# Mutating a minibinder against a Flavobacterium DUF4168 protein

The binder covers a long, mostly helical surface of a DUF4168 domain-containing protein from Flavobacterium, where aromatic and aliphatic patches lie among charged and polar side chains. The binder itself has 68 residues and two helices.

Target sequence: MLKKLHYTLLLIVILCSTVLHAQEKSTISSPISSDEITTFMNIYEYKLNHSFDIATSLLNAAQQTTISEERMATILTAQFNGDDMQLTTTEKEEFEKIKAIMEKDRMINQVALDSFITKNKMKLSRYEEIENYFHNNDSFQNKVAQLYNQKTN

Starting binder: MDFFAYLIEEIAEQVKELKRMERFLRKLGGGKGKDKFIKFLSSRIEELEEFFDPFHDAYKKYKRKERQ

Co-folded model of the target and the binder:
Amino acid sequence: MLKKLHYTLLLIVILCSTVLHAQEKSTISSPISSDEITTFMNIYEYKLNHSFDIATSLLNAAQQTTISEERMATILTAQFNGDDMQLTTTEKEEFEKIKAIMEKDRMINQVALDSFITKNKMKLSRYEEIENYFHNNDSFQNKVAQLYNQKTN
Amino acid sequence: MDFFAYLIEEIAEQVKELKRMERFLRKLGGGKGKDKFIKFLSSRIEELEEFFDPFHDAYKKYKRKERQ
């Protein structure tokens, strides 16, 4: 039941992203070297292991408001199901506070990732370019797979 | 209220990225280090998806109460 809703929402997001990204996948400003691929995979693995902790950030931010856990769960569940739910003026203000705190936490996480990228001697713009290419180019994914298998063996 | 869109988009984006990498690793075929990372990705995906299960249950209970 809940898994069905998660899959439906996830499928919608994936389909929209796939269509948009497919139109942009052909742009790489210069050939990607074997060393860049190795560096990219190290950074990408770090990124996935140190992702922004949404649950902890939300719970910590919510503790700074007057919204009860029960009311919070009700509101978030309604939004997840696409139901229209009226919020009080106070609740709207407190959700803006929660969002601001969570955006700050996400920024701190992003700064840590950016530092890891530059410590690995890759420009931020180059990393983003390679990551986008990896997401949208099956041939490049296969090349990364070959090098990744080499490194793990 | 845009907060809910923000939260949904952040979770969906993380799940999408984790699943993309999991699918990539599974396509590589048998791999010793790959199996460990696949298990980590699967566990993280399950954590994020389960994070929302209580909210769905609570909403359904709230809706039933209002109808009574």

Structures and binding effects alike come from a computer model's assessment of the interface, not from measurement. Each candidate is made from the current lead, the best design so far. In the discussion, residues belong to the binder unless marked as the target's.

## Candidate 1: I11->V, F51->L

I11 in helix 1 rests on target I54, and F51 in helix 2 on target A55. With both made smaller, the candidate scores about level with the start, which remains the current lead.

V11 and L51 keep the same partners, so smaller hydrophobic side chains seem tolerable here, though they offer no predicted advantage.

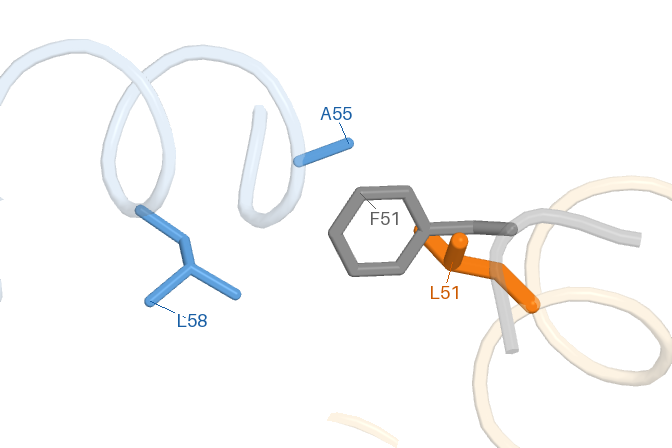
F51->L, with the old side chain in gray, the new one in orange, and target A55 and L58 in blue. In every panel, a dashed line is a polar contact in that particular model; the text goes by what most predictions agree on, which may be fewer bonds.

## Candidate 2: E10->I, F24->G, S43->Y, D57->R

In helix 1, E10 lies against target I54 and forms a salt bridge with target R106, while F24 covers target F134, Q141, V144 and A145. S43 and D57 in helix 2 have no steady partners. The result is a predicted gain, and all four mutations carry forward.

The pose shifts. I10 packs against target I54 and R106, so nonpolar contact may compensate for the salt bridge. G24 only grazes the target, and Y43 and R57 make no lasting contact. No single mutation can take the credit.

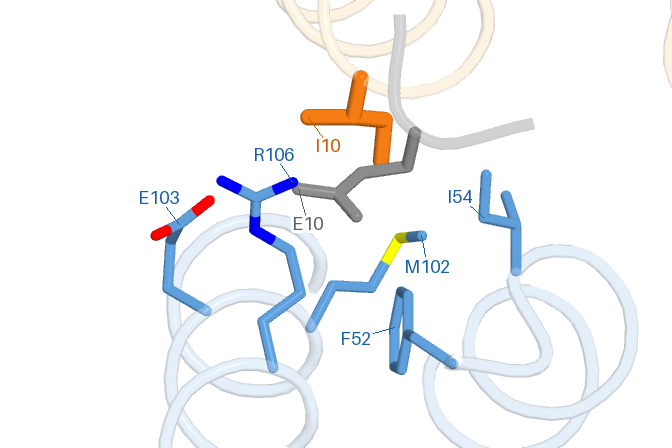
E10->I beside target F52, I54, M102, E103 and R106.

## Candidate 3: D2->T, I10->L, R20->H, F51->I

D2 has no stable contact, I10 meets target I54 and R106, R20 hydrogen-bonds to target H135, and F51 sits on target A55 and L58. This candidate scores below the current lead.

L10 keeps the same partners and T2 brushes target E96. H20 touches target H135 without the hydrogen bond, and I51 loses its hold. Either of those last two changes could account for the drop.

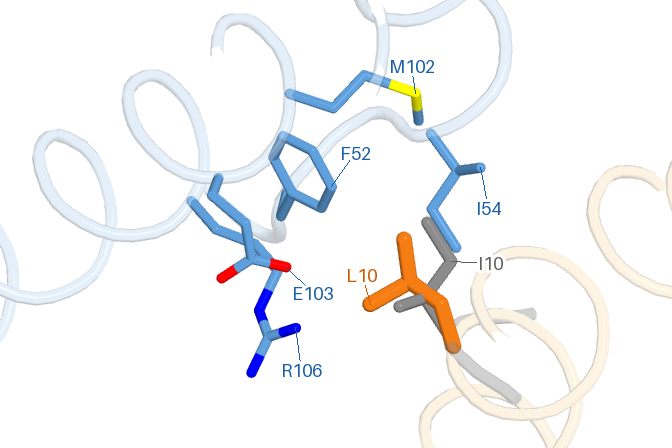
I10->L beside target F52, I54, M102, E103 and R106.

## Candidate 4: F3->T, R20->E, L25->I, G30->I

F3, near the start of helix 1, nestles among target L58, L76, F95, I98, K99 and M102. R20 bonds to target H135, L25 meets target L48, and G30 in the loop skims target N149. A large predicted loss follows.

The binder can no longer be placed with confidence, so its new contacts are unknown. Putting a small polar threonine into a mostly hydrophobic pocket is one plausible cause, and reversing the charge at position 20 is another.

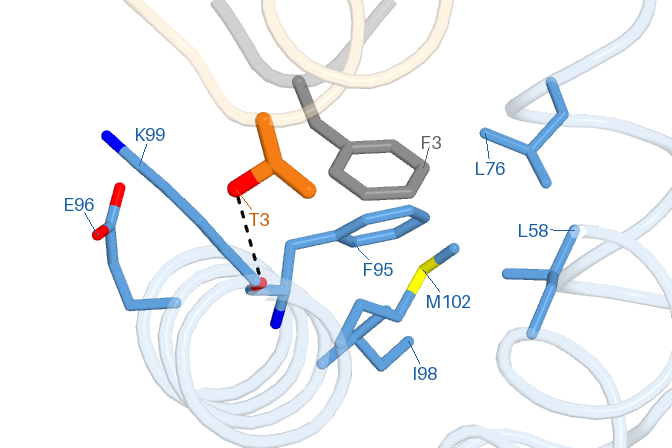
F3->T with target L58, L76, F95, I98, K99 and M102.

## Candidate 5: G24->F, F40->I

G24 makes only glancing contact with target Y44 and F134, as does F40 in helix 2 with target L48. The pair scores above the current lead and is kept.

In a shifted pose, the restored F24 covers target F134, V144 and A145, and I40 settles on target L48 and N49. K27 gains a salt bridge to target D138 and a hydrogen bond to target N142, while K36 pairs with target E45. Refilling the hydrophobic patch probably helps, which suggests that candidate 2 advanced despite its glycine.

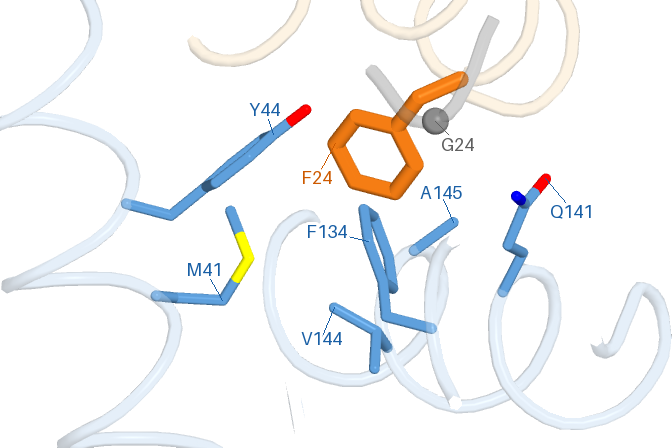
G24->F among target Y44, F134, Q141, V144 and A145.

## Candidate 6: A12->G, L28->N

A12 in helix 1 has no steady partner, whereas L28 in the loop lies across target A145 and Y148. The model predicts a loss.

N28 retains only target A145, the pose moves, and the links from K27 to target N142 and from K36 to target E45 disappear. Asparagine likely covers this patch less well, and glycine may also loosen the helix.

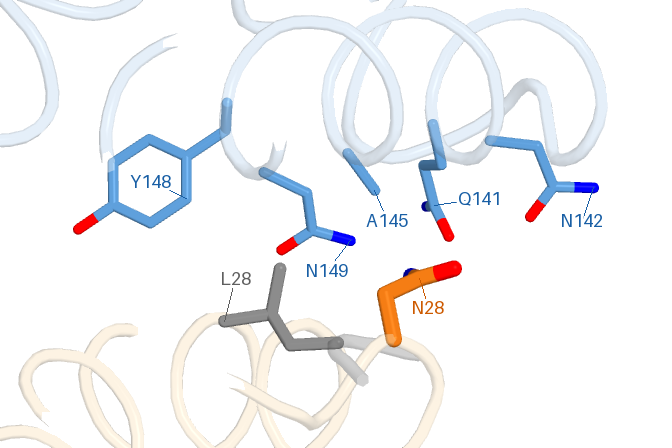
L28->N near target Q141, N142, A145, Y148 and N149.

## Candidate 7: I11->L, E17->Q, K27->M, K61->R

I11 just reaches target I54, and E17 forms a salt bridge with target K47. K27, at the end of helix 1, engages target D138, Q141 and N142, while K61 in helix 2 has no regular contact. This set scores far below the current lead.

No reliable pose emerges. Neither Q17 nor M27 can form a salt bridge, so lost charge pairing is a reasonable suspect.

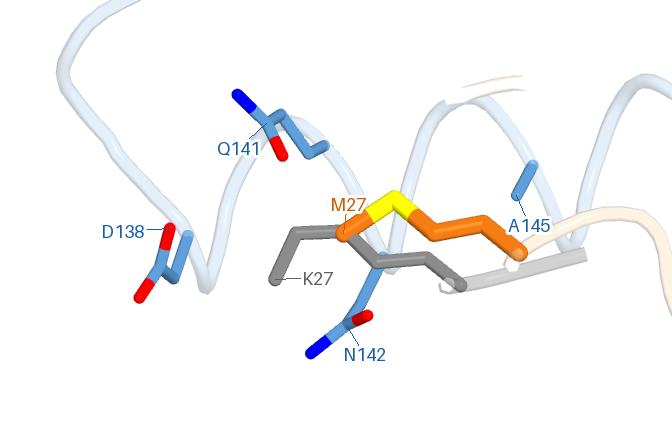
K27->M with target D138, Q141, N142 and A145.

## Candidate 8: K27->M, F52->Y

K27 pairs with target D138, hydrogen-bonds to target N142 and leans on target Q141. The binder's F52, in helix 2, has no steady partner. Changing both gives a predicted loss.

The pose shifts and M27 keeps only target Q141, while Y52 stays unengaged. Methionine offers lysine's reach without its amino group, which suggests that the polar tip matters, although an effect of Y52 cannot be excluded.

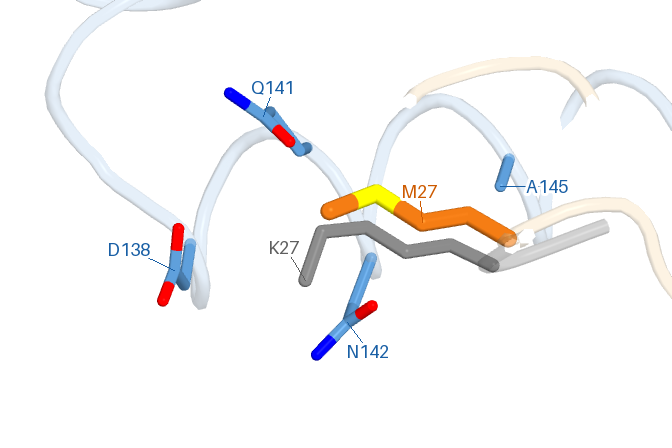
K27->M next to target D138, Q141, N142 and A145.

## Candidate 9: F24->N, R44->P, F52->D

F24 covers target F134, V144 and A145, R44 in helix 2 hydrogen-bonds to target S51, and F52 lacks a stable contact. The candidate scores below the current lead.

N24 holds only target F134, and neither P44 nor D52 engages. The binder moves, bringing I8 and I11 onto target I12. Reduced hydrophobic cover and a proline within a helix are both plausible costs.

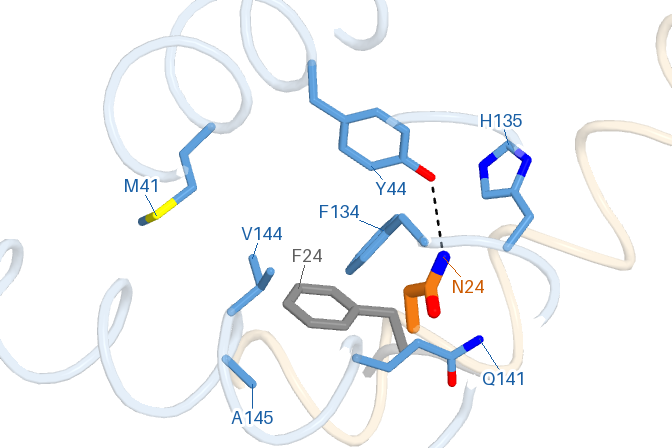
F24->N among target Y44, F134, Q141, V144 and A145.

## Candidate 10: R20->D, L28->T

R20 lies along target H135 and hydrogen-bonds to it, and L28 rests on target A145 and Y148. Together these mutations produce a predicted loss.

In the altered pose, D20 has no lasting contact and T28 merely brushes target N142. As with N28, a shorter, more polar side chain appears a poor substitute for leucine, though the change at position 20 may contribute too.

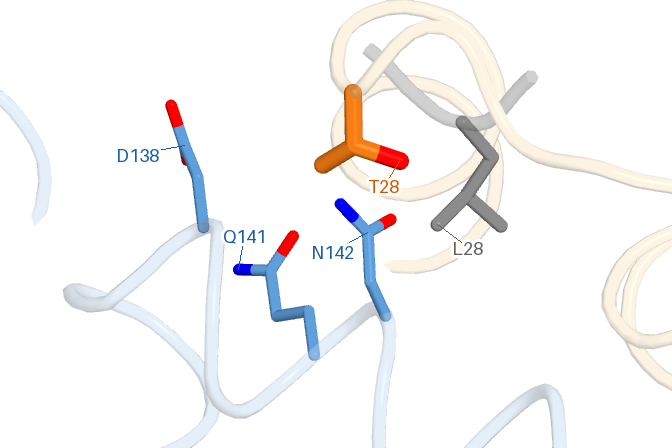
L28->T near target D138, Q141 and N142, with the old binder laid onto the new pose.

## Candidate 11: K19->L, K65->E

Neither K19 in helix 1 nor K65 in helix 2 touches the target consistently. The candidate scores above the current lead and replaces it.

L19 lightly touches target C16, and E65 remains unengaged. Elsewhere, Y6 gains a hydrogen bond to the backbone of target E103, I10 reaches target F52 and E17 meets target L48, while R20 loses its hydrogen bond. The mutated residues' own contacts explain little, so the benefit may be indirect.

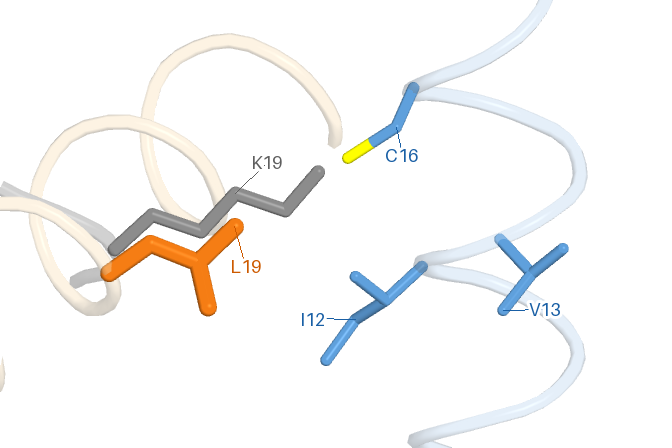
K19->L near target I12, V13 and C16.

## Candidate 12: F4->I, V15->K

In helix 1, F4 lies against target Q79 and F80, and V15 against target I12. The outcome is a predicted loss.

I4 keeps both partners, but K15 has none, and the shifted pose costs Y6 its backbone hydrogen bond. A charge probably suits the target's greasy N-terminal helix poorly.

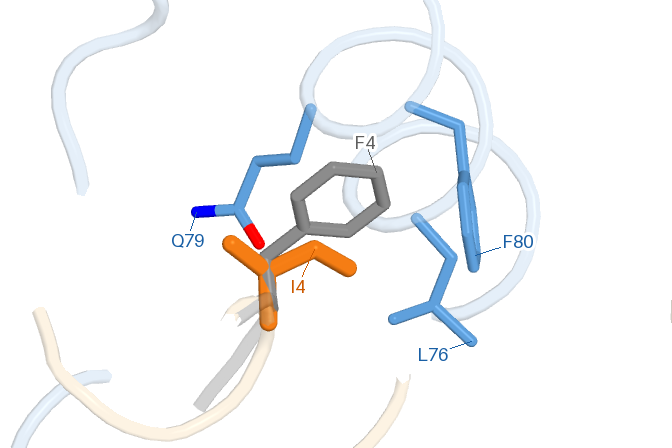
F4->I beside target L76, Q79 and F80.

## Candidate 13: R20->H, R23->Y, F37->Y, R44->M

R20 rests on target H135, and R23 hydrogen-bonds to that residue's backbone. In helix 2, F37 contacts target E45, L48 and Y148, and R44 bonds to target S51. This combination scores far below the current lead.

H20 still touches target H135, Y23 bonds to target D138, and Y37 meets target Y44, L48 and Y148. M44 only skims the surface. With so much contact surviving, the size of the drop is hard to explain, though removing three arginines changes both charge and hydrogen bonding.

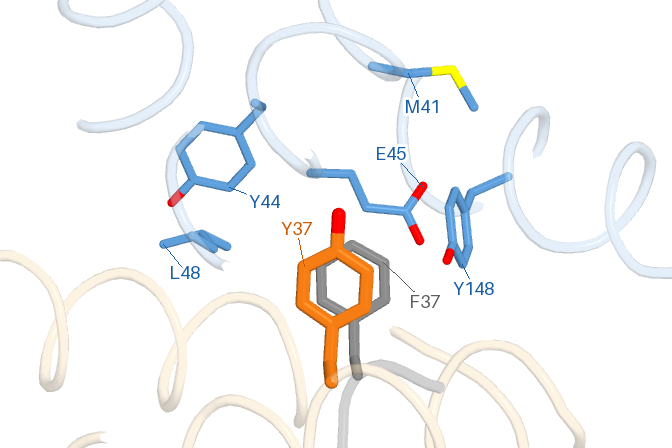
F37->Y among target M41, Y44, E45, L48 and Y148.

## Candidate 14: E13->Q, L19->V, K36->E

E13 in helix 1 forms a salt bridge with target R106, as K36 in helix 2 does with target E45. L19 grazes target C16. A loss is predicted.

Q13 and V19 fall out of contact, and E36 puts a negative charge near target E45. The broken salt bridges are the likeliest explanation.

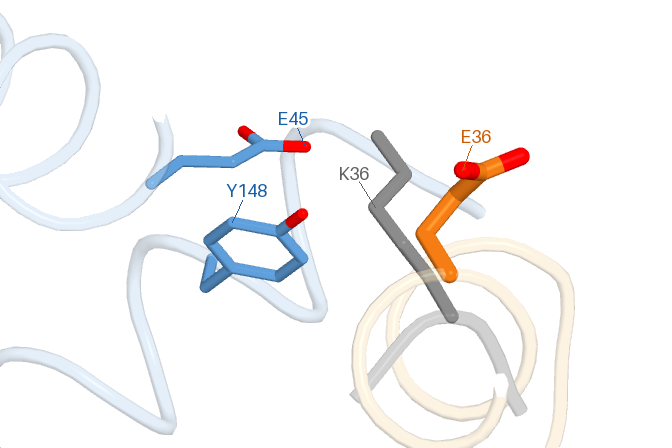
K36->E with target E45 and Y148.

## Candidate 15: F3->M, V15->Y, G33->Y

F3 occupies the pocket around target F95, V15 touches target I12, and G33, early in helix 2, brushes target Y148 and T152. The candidate scores below the current lead.

M3 keeps target F95, I98 and K99 but gives up target L58, L76 and M102. Y15 moves onto target V13, and Y33 lies on target Y148 and K151. The pose shifts, perhaps to accommodate the bulky tyrosines.

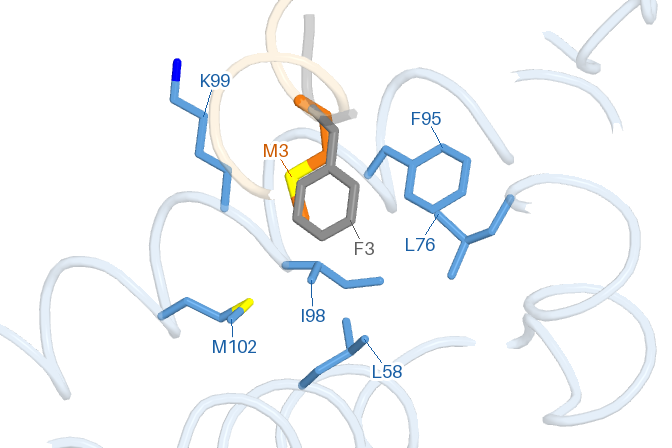
F3->M among target L58, L76, F95, I98, K99 and M102.

## Candidate 16: F3->L, G33->S, F55->L

F3 fills the same pocket, G33 skims target Y148 and T152, and F55 in helix 2 rests on target L76, T77 and F80. These mutations bring a predicted gain and are kept.

S33 packs against target Y148 and hydrogen-bonds to its backbone. L55 meets target A73 and F80, and its own backbone bonds to target T77. L3 has the same partners as M3 did, so reduced pocket contact alone cannot explain candidate 15. The new hydrogen bonds may make the difference, but no candidate isolates them.

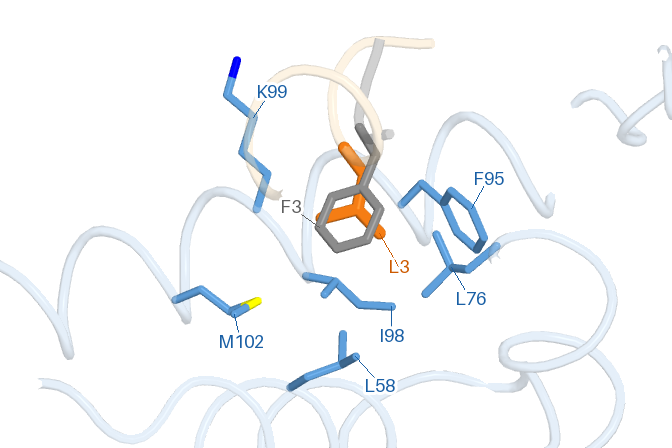
F3->L among target L58, L76, F95, I98, K99 and M102.

## The resulting design

Candidate 16 is the overall best, scoring far above the start with a confidently predicted interface. It carries F3->L, E10->I, K19->L, G33->S, F40->I, S43->Y, F55->L, D57->R and K65->E, with position 24 back at phenylalanine.

Final binder: MDLFAYLIEIIAEQVKELLRMERFLRKLGGGKSKDKFIKILSYRIEELEEFFDPLHRAYKKYKREERQ

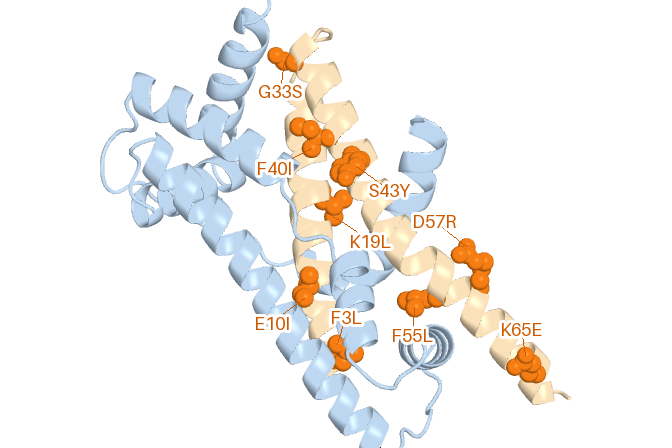
The final complex, with the target in pale blue, the binder in pale orange and side chains that differ from the start as orange spheres.

## What this target wants from a binder

The predictions favor hydrophobic contact along both helices. That means leucine or phenylalanine at position 3 by target F95 and I98, I10 on target I54, and F4, F51 and L55 around target F80. F24 and L28 cover the patch around target A145 and Y148, F37 and I40 meet target L48, and V15 and L19 face the target's N-terminal helix.

Around these, the predictions favor complementary charges: E13 with target R106, K27 with target D138, and K36 with target E45. They also favor keeping arginine at positions 20 and 44, by target H135 and S51, and a small hydrogen-bonding side chain at 33.

Candidates score lower when they remove those charges, put polar side chains at 3, 15, 24 or 28, or place proline within helix 2. Because every mutation comes with others, these are inferred preferences, best supported where different substitutions point the same way, as at positions 20 and 28.